# Substitutions in a minibinder against a FeoA-like protein

The target is the ferrous iron transporter FeoA-like domain-containing protein from the Terrabacteria group.

Target sequence: MIINDEGGIHMTLDQAKRGQRLYIASITGDTVRAQAIRFGIFEGSEIHCAEKLPAGPIVISKGKQEIAIGRRLAENIEVQPA

Starting binder sequence: MTPEEIKRPYDEAFERLWERAKKNPGVNLAAIAEQFMQSAARNAKEAARRGEMTPVDREIIESLVRLAQLLMKKVRESQ

This is the structural model for those sequences.
Amino acid sequence: MIINDEGGIHMTLDQAKRGQRLYIASITGDTVRAQAIRFGIFEGSEIHCAEKLPAGPIVISKGKQEIAIGRRLAENIEVQPA
Amino acid sequence: MTPEEIKRPYDEAFERLWERAKKNPGVNLAAIAEQFMQSAARNAKEAARRGEMTPVDREIIESLVRLAQLLMKKVRESQ
Repeated sequence: MIINDEGGIHMTLDQAKRGQRLYIASITGDTVRAQAIRFGIFEGSEIHCAEKLPAGPIVISKGKQEIAIGRRLAENIEVQPA
Repeated sequence: MTPEEIKRPYDEAFERLWERAKKNPGVNLAAIAEQFMQSAARNAKEAARRGEMTPVDREIIESLVRLAQLLMKKVRESQ
């Protein structure tokens, strides 16, 4: 018997908590993906939520970079716990 | 929420961000500050769309602007 498991948590980056280690599960939209690539993030990237401000951007870290991600972009980036 | 309760997460984030930036000079504080300023502008636009700028909206916007300004001050001081 083969069971397709949807697996994973359906969470977007704007829902992350400070301190979480995450990986990018999917990015919705070609424009959003192009913007994310300019920050060096794409599906499979491992990131850390360094800051989450109320009503403000999410600051993520990847390697030595820290990047502030606006709410609109973050809402289109699905993540899972790493 | 009191104004102080609204401001505290932003003040704490500034402290942590600056401490990390001191250890990692590759962190582009100017780019991060720009995103905070853009977020303040977005919050102001949303309040205008609702037709009402509440005191809470004002405090959030001011906190985002102040955070961006503090970061830019650090950038200028390091040049």

All structures and binding effects described here are computed predictions, not measurements.

## Step 1: Phenylalanine in place of Arg20

With phenylalanine in place of Arg20, the binder is predicted to bind more avidly. The arginine, on helix 1, forms salt bridges with target Glu51 and Glu66. The ring instead lies against target Ser61, Lys64, Gln65 and Glu66, while binder Leu17 gains contact with target Glu51 and Val59. Even charged side chains have carbon-rich stems, and covering these may be worth more than exposed salt bridges. This variant becomes the current lead.

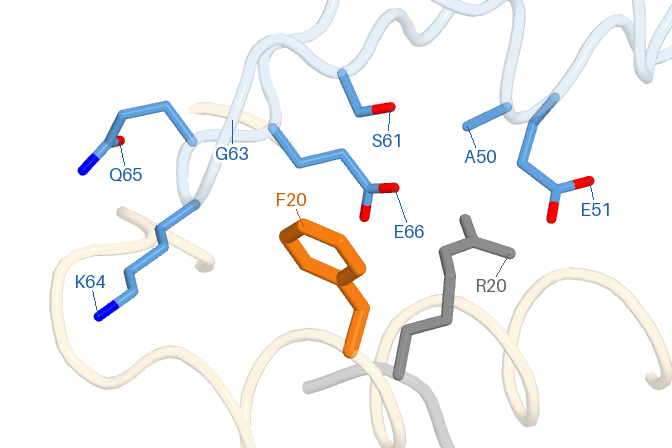
Phenylalanine (orange) in place of Arg20 (gray), with target residues in blue, including Glu51, Lys64 and Glu66. In every panel, a dashed line is a polar contact in that particular model; the text counts only contacts that most of the models share.

## Step 2: Aspartate in place of Asn24

Predicted binding with aspartate in place of Asn24: sharply reduced. The loop asparagine rests against target Lys64, whereas the variant cannot be placed reliably on the target. An acid beside a lysine looks attractive on paper, but burying a charge is costly, which may matter here.

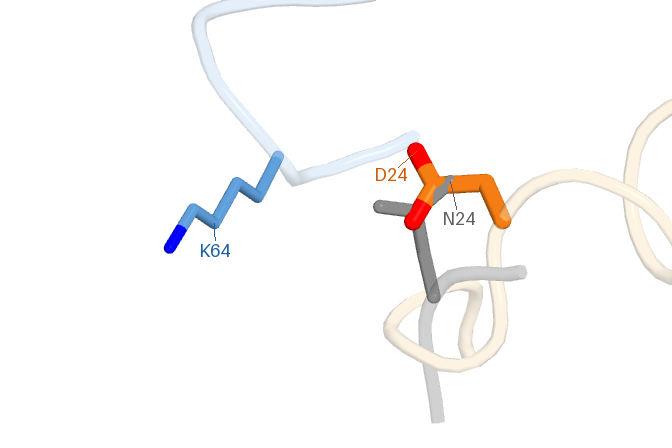
Aspartate in place of Asn24, with target Lys64.

## Step 3: Valine in place of Gln35

The variant with valine in place of Gln35 is expected to bind far less strongly than the current lead. From helix 2, glutamine reaches target Pro57 and Ala68. Valine finds no lasting partner, and the binder sits differently. In this sequence, the longer side chain may help hold the orientation.

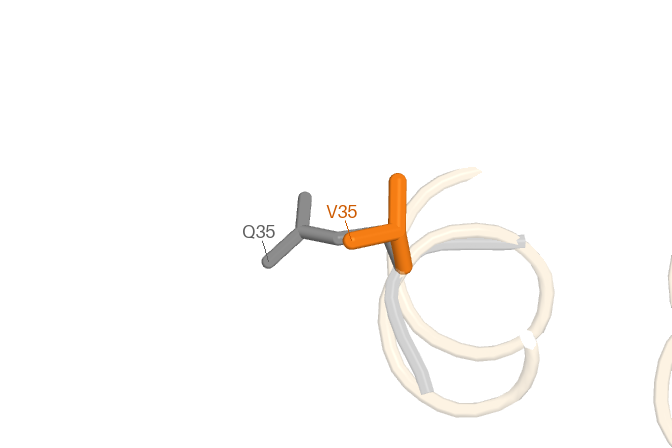
Valine in place of Gln35, with the old binder overlaid on the new pose.

## Step 4: Alanine in place of Ile60

With alanine in place of Ile60, the modelled binder holds the target less avidly. Isoleucine, on helix 3, meets target Pro54, while alanine only grazes target Ala55. The current lead probably misses that nonpolar contact.

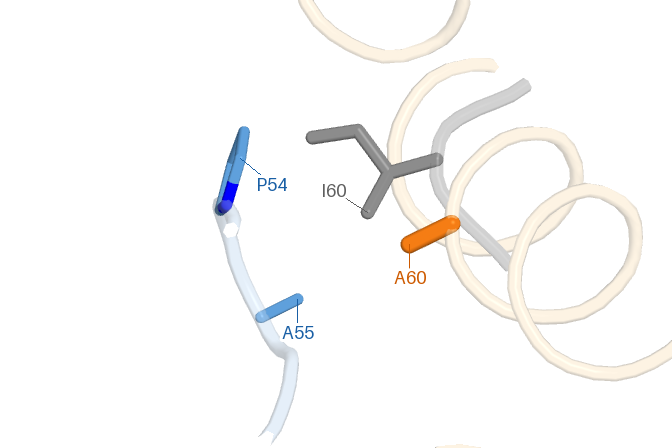
Alanine in place of Ile60, near target Pro54 and Ala55.

## Step 5: Valine in place of Ile60

Computed binding with valine in place of Ile60: reduced. The contact moves from target Pro54 to Ala55. Binder Met1, Ile6 and Pro9 pick up target Pro54, but binder Gln35 leaves target Pro57 and binder Leu64 leaves target Ala55. Removing a single carbon seems to redistribute packing well beyond the substitution.

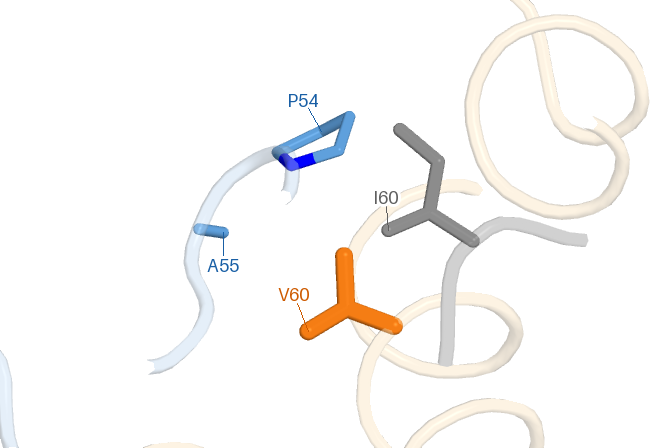
Valine in place of Ile60, near target Pro54 and Ala55.

## Step 6: Methionine in place of Val27, tyrosine in place of Leu64

The variant with methionine in place of Val27 and tyrosine in place of Leu64 is predicted to bind much less strongly. In the current lead, loop residue Val27 touches target Glu66, and Leu64 on helix 3 touches target Ala55. No dependable arrangement emerges for the variant. Both replacements are larger, so crowding is plausible, but neither can be singled out.

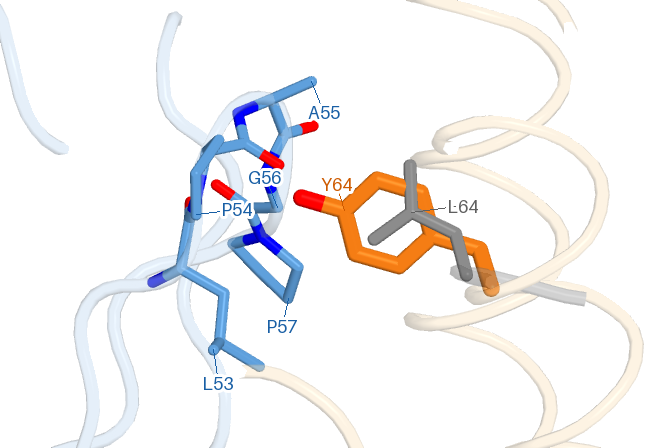
Tyrosine in place of Leu64, overlaid on the earlier pose beside target Leu53 through Pro57.

## Step 7: Glutamine in place of Asn24

With glutamine in place of Asn24, the binder is expected to bind far less avidly. Glutamine keeps the contact with target Lys64. Elsewhere, binder Leu17, Gln35 and Leu64 lose contacts while Met1, Ser39 and Ile60 gain them. These exchanges do not explain so large a drop.

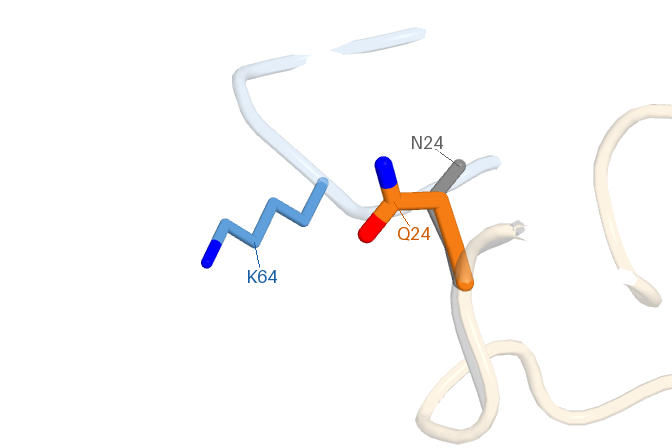
Glutamine in place of Asn24, with target Lys64.

## Step 8: Arginine in place of Ile32, isoleucine in place of Phe36

Predicted binding with arginine in place of Ile32 and isoleucine in place of Phe36: greatly reduced. On helix 2, Ile32 covers target Glu66 and Ala68, and Phe36 spans the hydrophobic patch of target Leu53, Pro57 and Val59. The variant has no trustworthy placement. The added charge, the missing ring or both could be responsible.

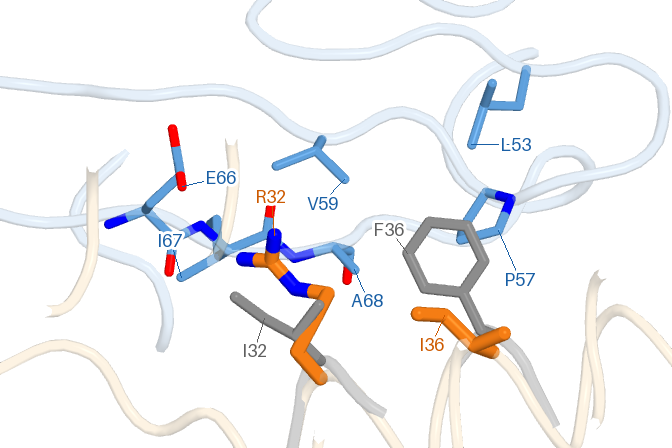
Arginine in place of Ile32 and isoleucine in place of Phe36, overlaid on the earlier pose near target Leu53, Pro57, Val59 and Glu66.

## Step 9: Valine in place of Phe36, isoleucine in place of Leu64

The variant with valine in place of Phe36 and isoleucine in place of Leu64 is computed to bind far less strongly. Valine merely brushes target Pro57 and loses Leu53 and Val59, while isoleucine loosens the contact with target Ala55. Both replacements branch close to the backbone, which suits helices less well, but their effects cannot be separated.

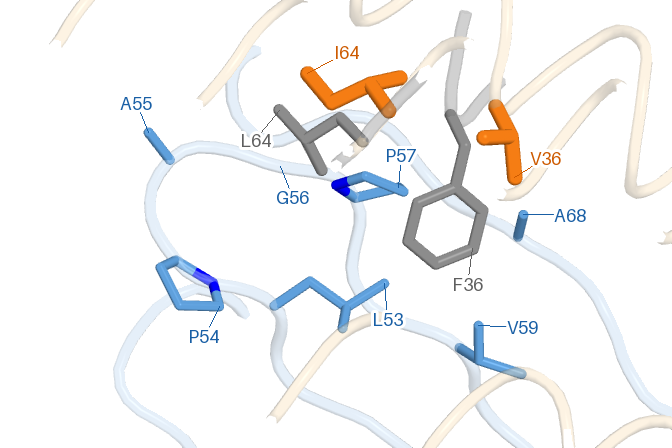
Valine in place of Phe36 and isoleucine in place of Leu64, near target Leu53, Ala55, Pro57 and Val59.

## Step 10: Leucine in place of Phe36

With leucine in place of Phe36, the binder is predicted to bind less avidly. Leucine retains target Pro57 but misses Leu53 and Val59, and binder Ala13 also parts from target Leu53. This substitution isolates position 36 and suggests that being hydrophobic is not enough: the patch appears to reward the breadth of a ring.

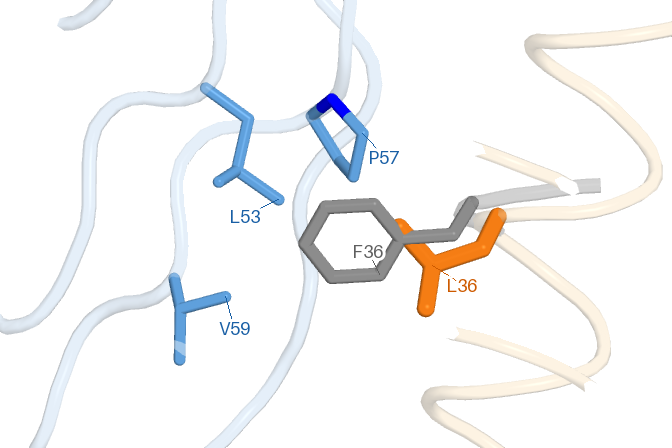
Leucine in place of Phe36, with target Leu53, Pro57 and Val59.

## Step 11: Valine in place of Gln35, asparagine in place of Leu64

Modelled binding with valine in place of Gln35 and asparagine in place of Leu64: improved. Valine now keeps glutamine's contacts with target Pro57 and Ala68. Asparagine skims target Ala55, Gly56 and Pro57 instead of packing against Ala55, and binder Met1, Ile6 and Pro9 gather around target Pro54.

Valine alone is strongly unfavorable in step 3, so its effect depends on position 64. Perhaps removing leucine lets the helices settle where the shorter valine can reach. Asparagine is not tested alone, and both substitutions carry forward into the current lead.

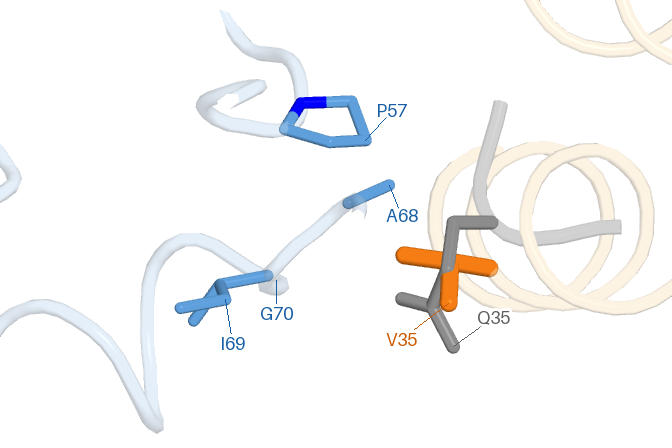
Valine in place of Gln35, with target Pro57, Ala68, Ile69 and Gly70.

## Step 12: Glutamate in place of Arg16, arginine in place of Phe20

The variant with glutamate in place of Arg16 and arginine in place of Phe20 is expected to bind far less strongly than the current lead. Arg16, on helix 1, forms a salt bridge with target Glu51 despite lying near target Arg18. The variant yields no credible complex. Glutamate may repel target Glu51, but the ring's packing on target Lys64, Gln65 and Glu66 disappears too, so the cause is uncertain.

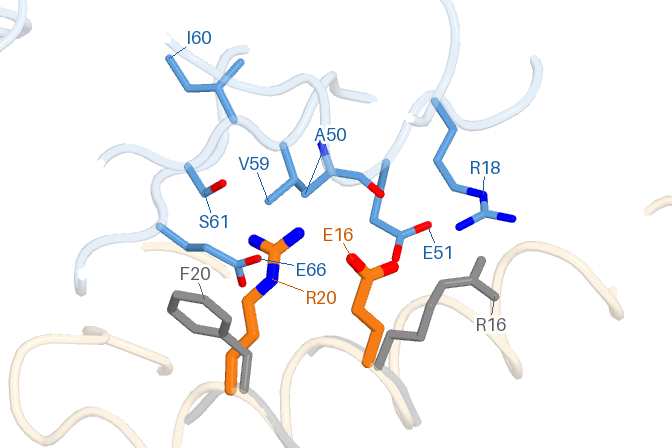
Glutamate in place of Arg16 and arginine in place of Phe20, overlaid on the earlier pose near target Arg18, Glu51 and Glu66.

## Step 13: Alanine in place of Ile60

With alanine in place of Ile60, the binder is predicted to bind about as before. Contact with target Ala55 thins, but binder Tyr10 gains a hydrogen bond to that residue's backbone, and the backbone of binder Gly26 bonds to target Gln65. These may compensate. Compare step 4: the cost of a substitution depends on the surrounding sequence. The current lead keeps Ile60.

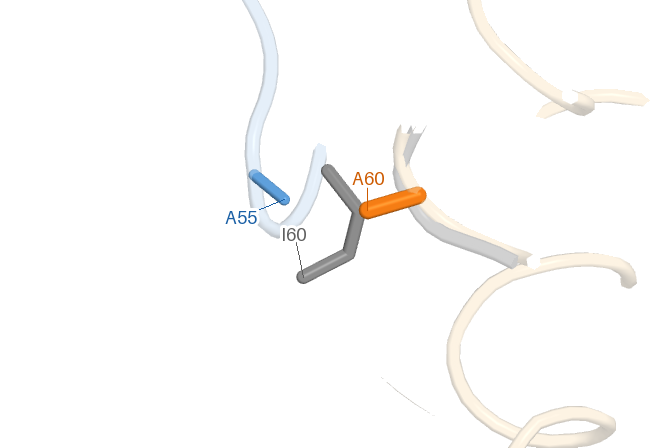
Alanine in place of Ile60, with target Ala55.

## Step 14: Aspartate in place of Phe20, asparagine in place of Gly26

Computed binding with aspartate in place of Phe20 and asparagine in place of Gly26: sharply reduced. The ring's packing and the loop glycine's light touch on target Gln65 vanish. The binder shifts, also losing its hold on target Val59 and Lys64. Aspartate may be repelled by target Glu51 and Glu66, or the loop may need glycine's flexibility.

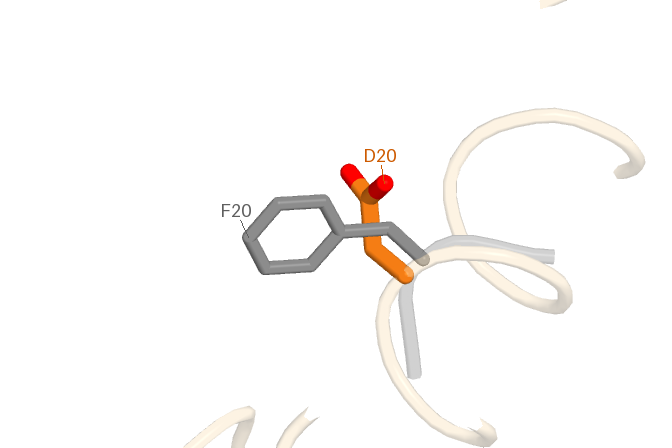
Aspartate in place of Phe20, with the old binder overlaid on the new pose.

## Step 15: Histidine in place of Phe20

The variant with histidine in place of Phe20 is predicted to bind about as strongly as the current lead. Histidine stays against target Glu66 and trades the other packing for a hydrogen bond to the backbone of target Lys64. A flat ring, polar or not, seems to suit this site. Phe20 stays.

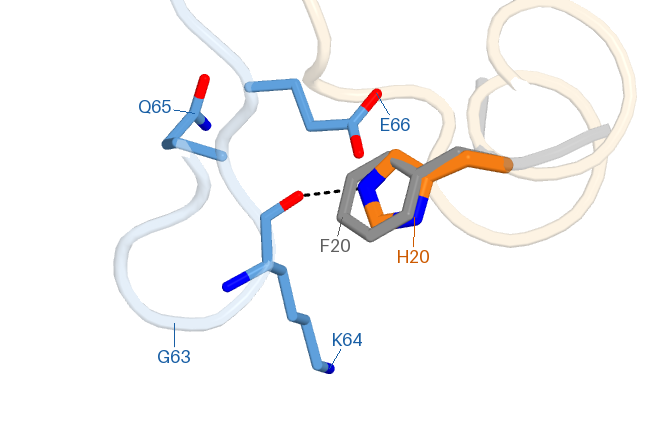
Histidine in place of Phe20, with target Gly63 through Glu66.

## Step 16: Phenylalanine in place of Pro9, isoleucine in place of Phe36

With phenylalanine in place of Pro9 and isoleucine in place of Phe36, the binder is expected to bind much less avidly. In the current lead, Pro9 on helix 1 meets target Pro54, and Phe36 covers the hydrophobic patch. The variant cannot be positioned with confidence. This fits the other losses at position 36, although bulk at position 9 may contribute.

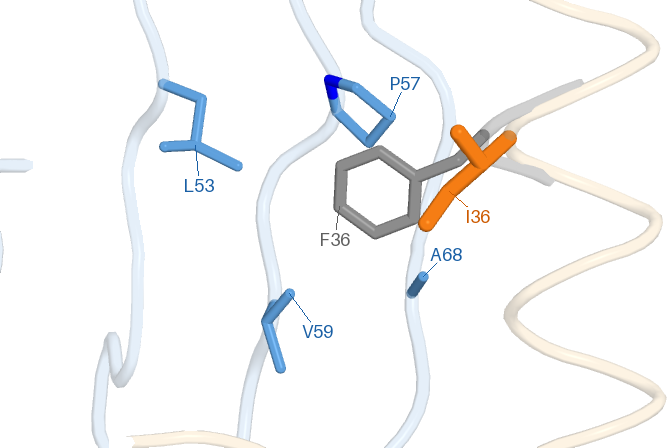
Isoleucine in place of Phe36, overlaid on the earlier pose near target Leu53, Pro57 and Val59.

## Step 17: Valine in place of Leu67

Predicted binding with valine in place of Leu67: essentially unchanged. Leucine, on helix 3, only just reaches target Leu53, so valine's lack of a steady contact probably costs little. Binder Phe36 also slips off target Val59 without evident penalty. The current lead keeps Leu67.

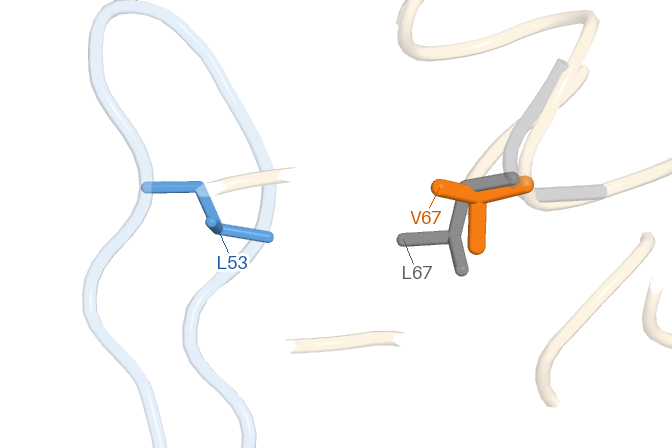
Valine in place of Leu67, with target Leu53.

## Step 18: Glutamate in place of Val35, valine in place of Phe36

The variant with glutamate in place of Val35 and valine in place of Phe36 is computed to bind less strongly. Glutamate keeps target Pro57 and Ala68, extends to Ile69 and Gly70, and hydrogen-bonds to the Gly70 backbone. Valine retains only target Pro57. The added contacts may fail to repay the lost ring, though neither substitution is tested alone.

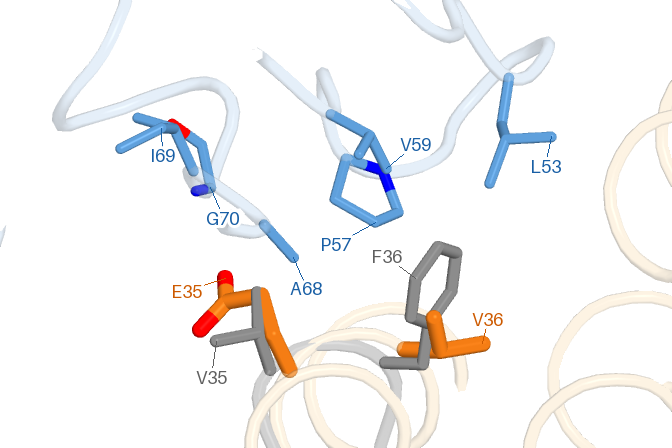
Glutamate in place of Val35 and valine in place of Phe36, near target Leu53, Pro57, Ala68 and Gly70.

## What the target wants from a binder

The best design is the lead from step 11, carrying Phe20, Val35 and Asn64. It is predicted to bind far more strongly than the starting binder.

Final sequence: MTPEEIKRPYDEAFERLWEFAKKNPGVNLAAIAEVFMQSAARNAKEAARRGEMTPVDREIIESNVRLAQLLMKKVRESQ

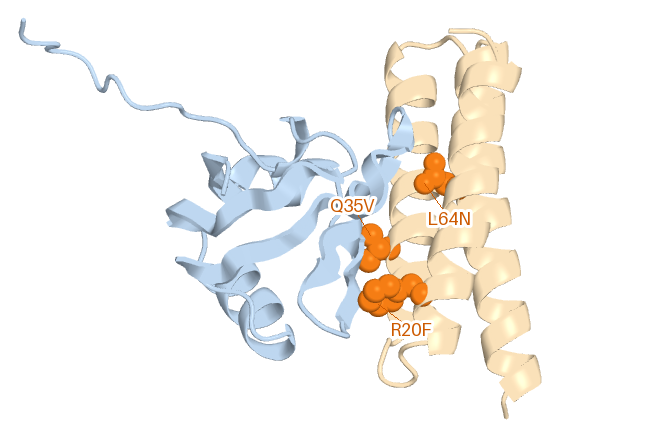
The final complex, with the target pale blue, the binder pale orange and side chains that differ from the start as orange spheres.

The predictions favor rings at two binder positions: phenylalanine at 36, over target Leu53, Pro57 and Val59, and phenylalanine or histidine at 20, beside target Lys64 and Glu66. They also favor asparagine at 24, and valine at 35 when paired with asparagine at 64. Around these, binder Tyr10 grips target Leu53 and Pro54, Arg16 pairs with target Glu51, and Ile32 covers target Ile67 and Ala68, though no step isolates their contributions. In the final design, positions 60 and 67 each tolerate a smaller nonpolar side chain.

The predictions argue against aliphatic replacements for Phe36, charged residues at 20, even close relatives of asparagine at 24, and valine at 35 while leucine remains at 64.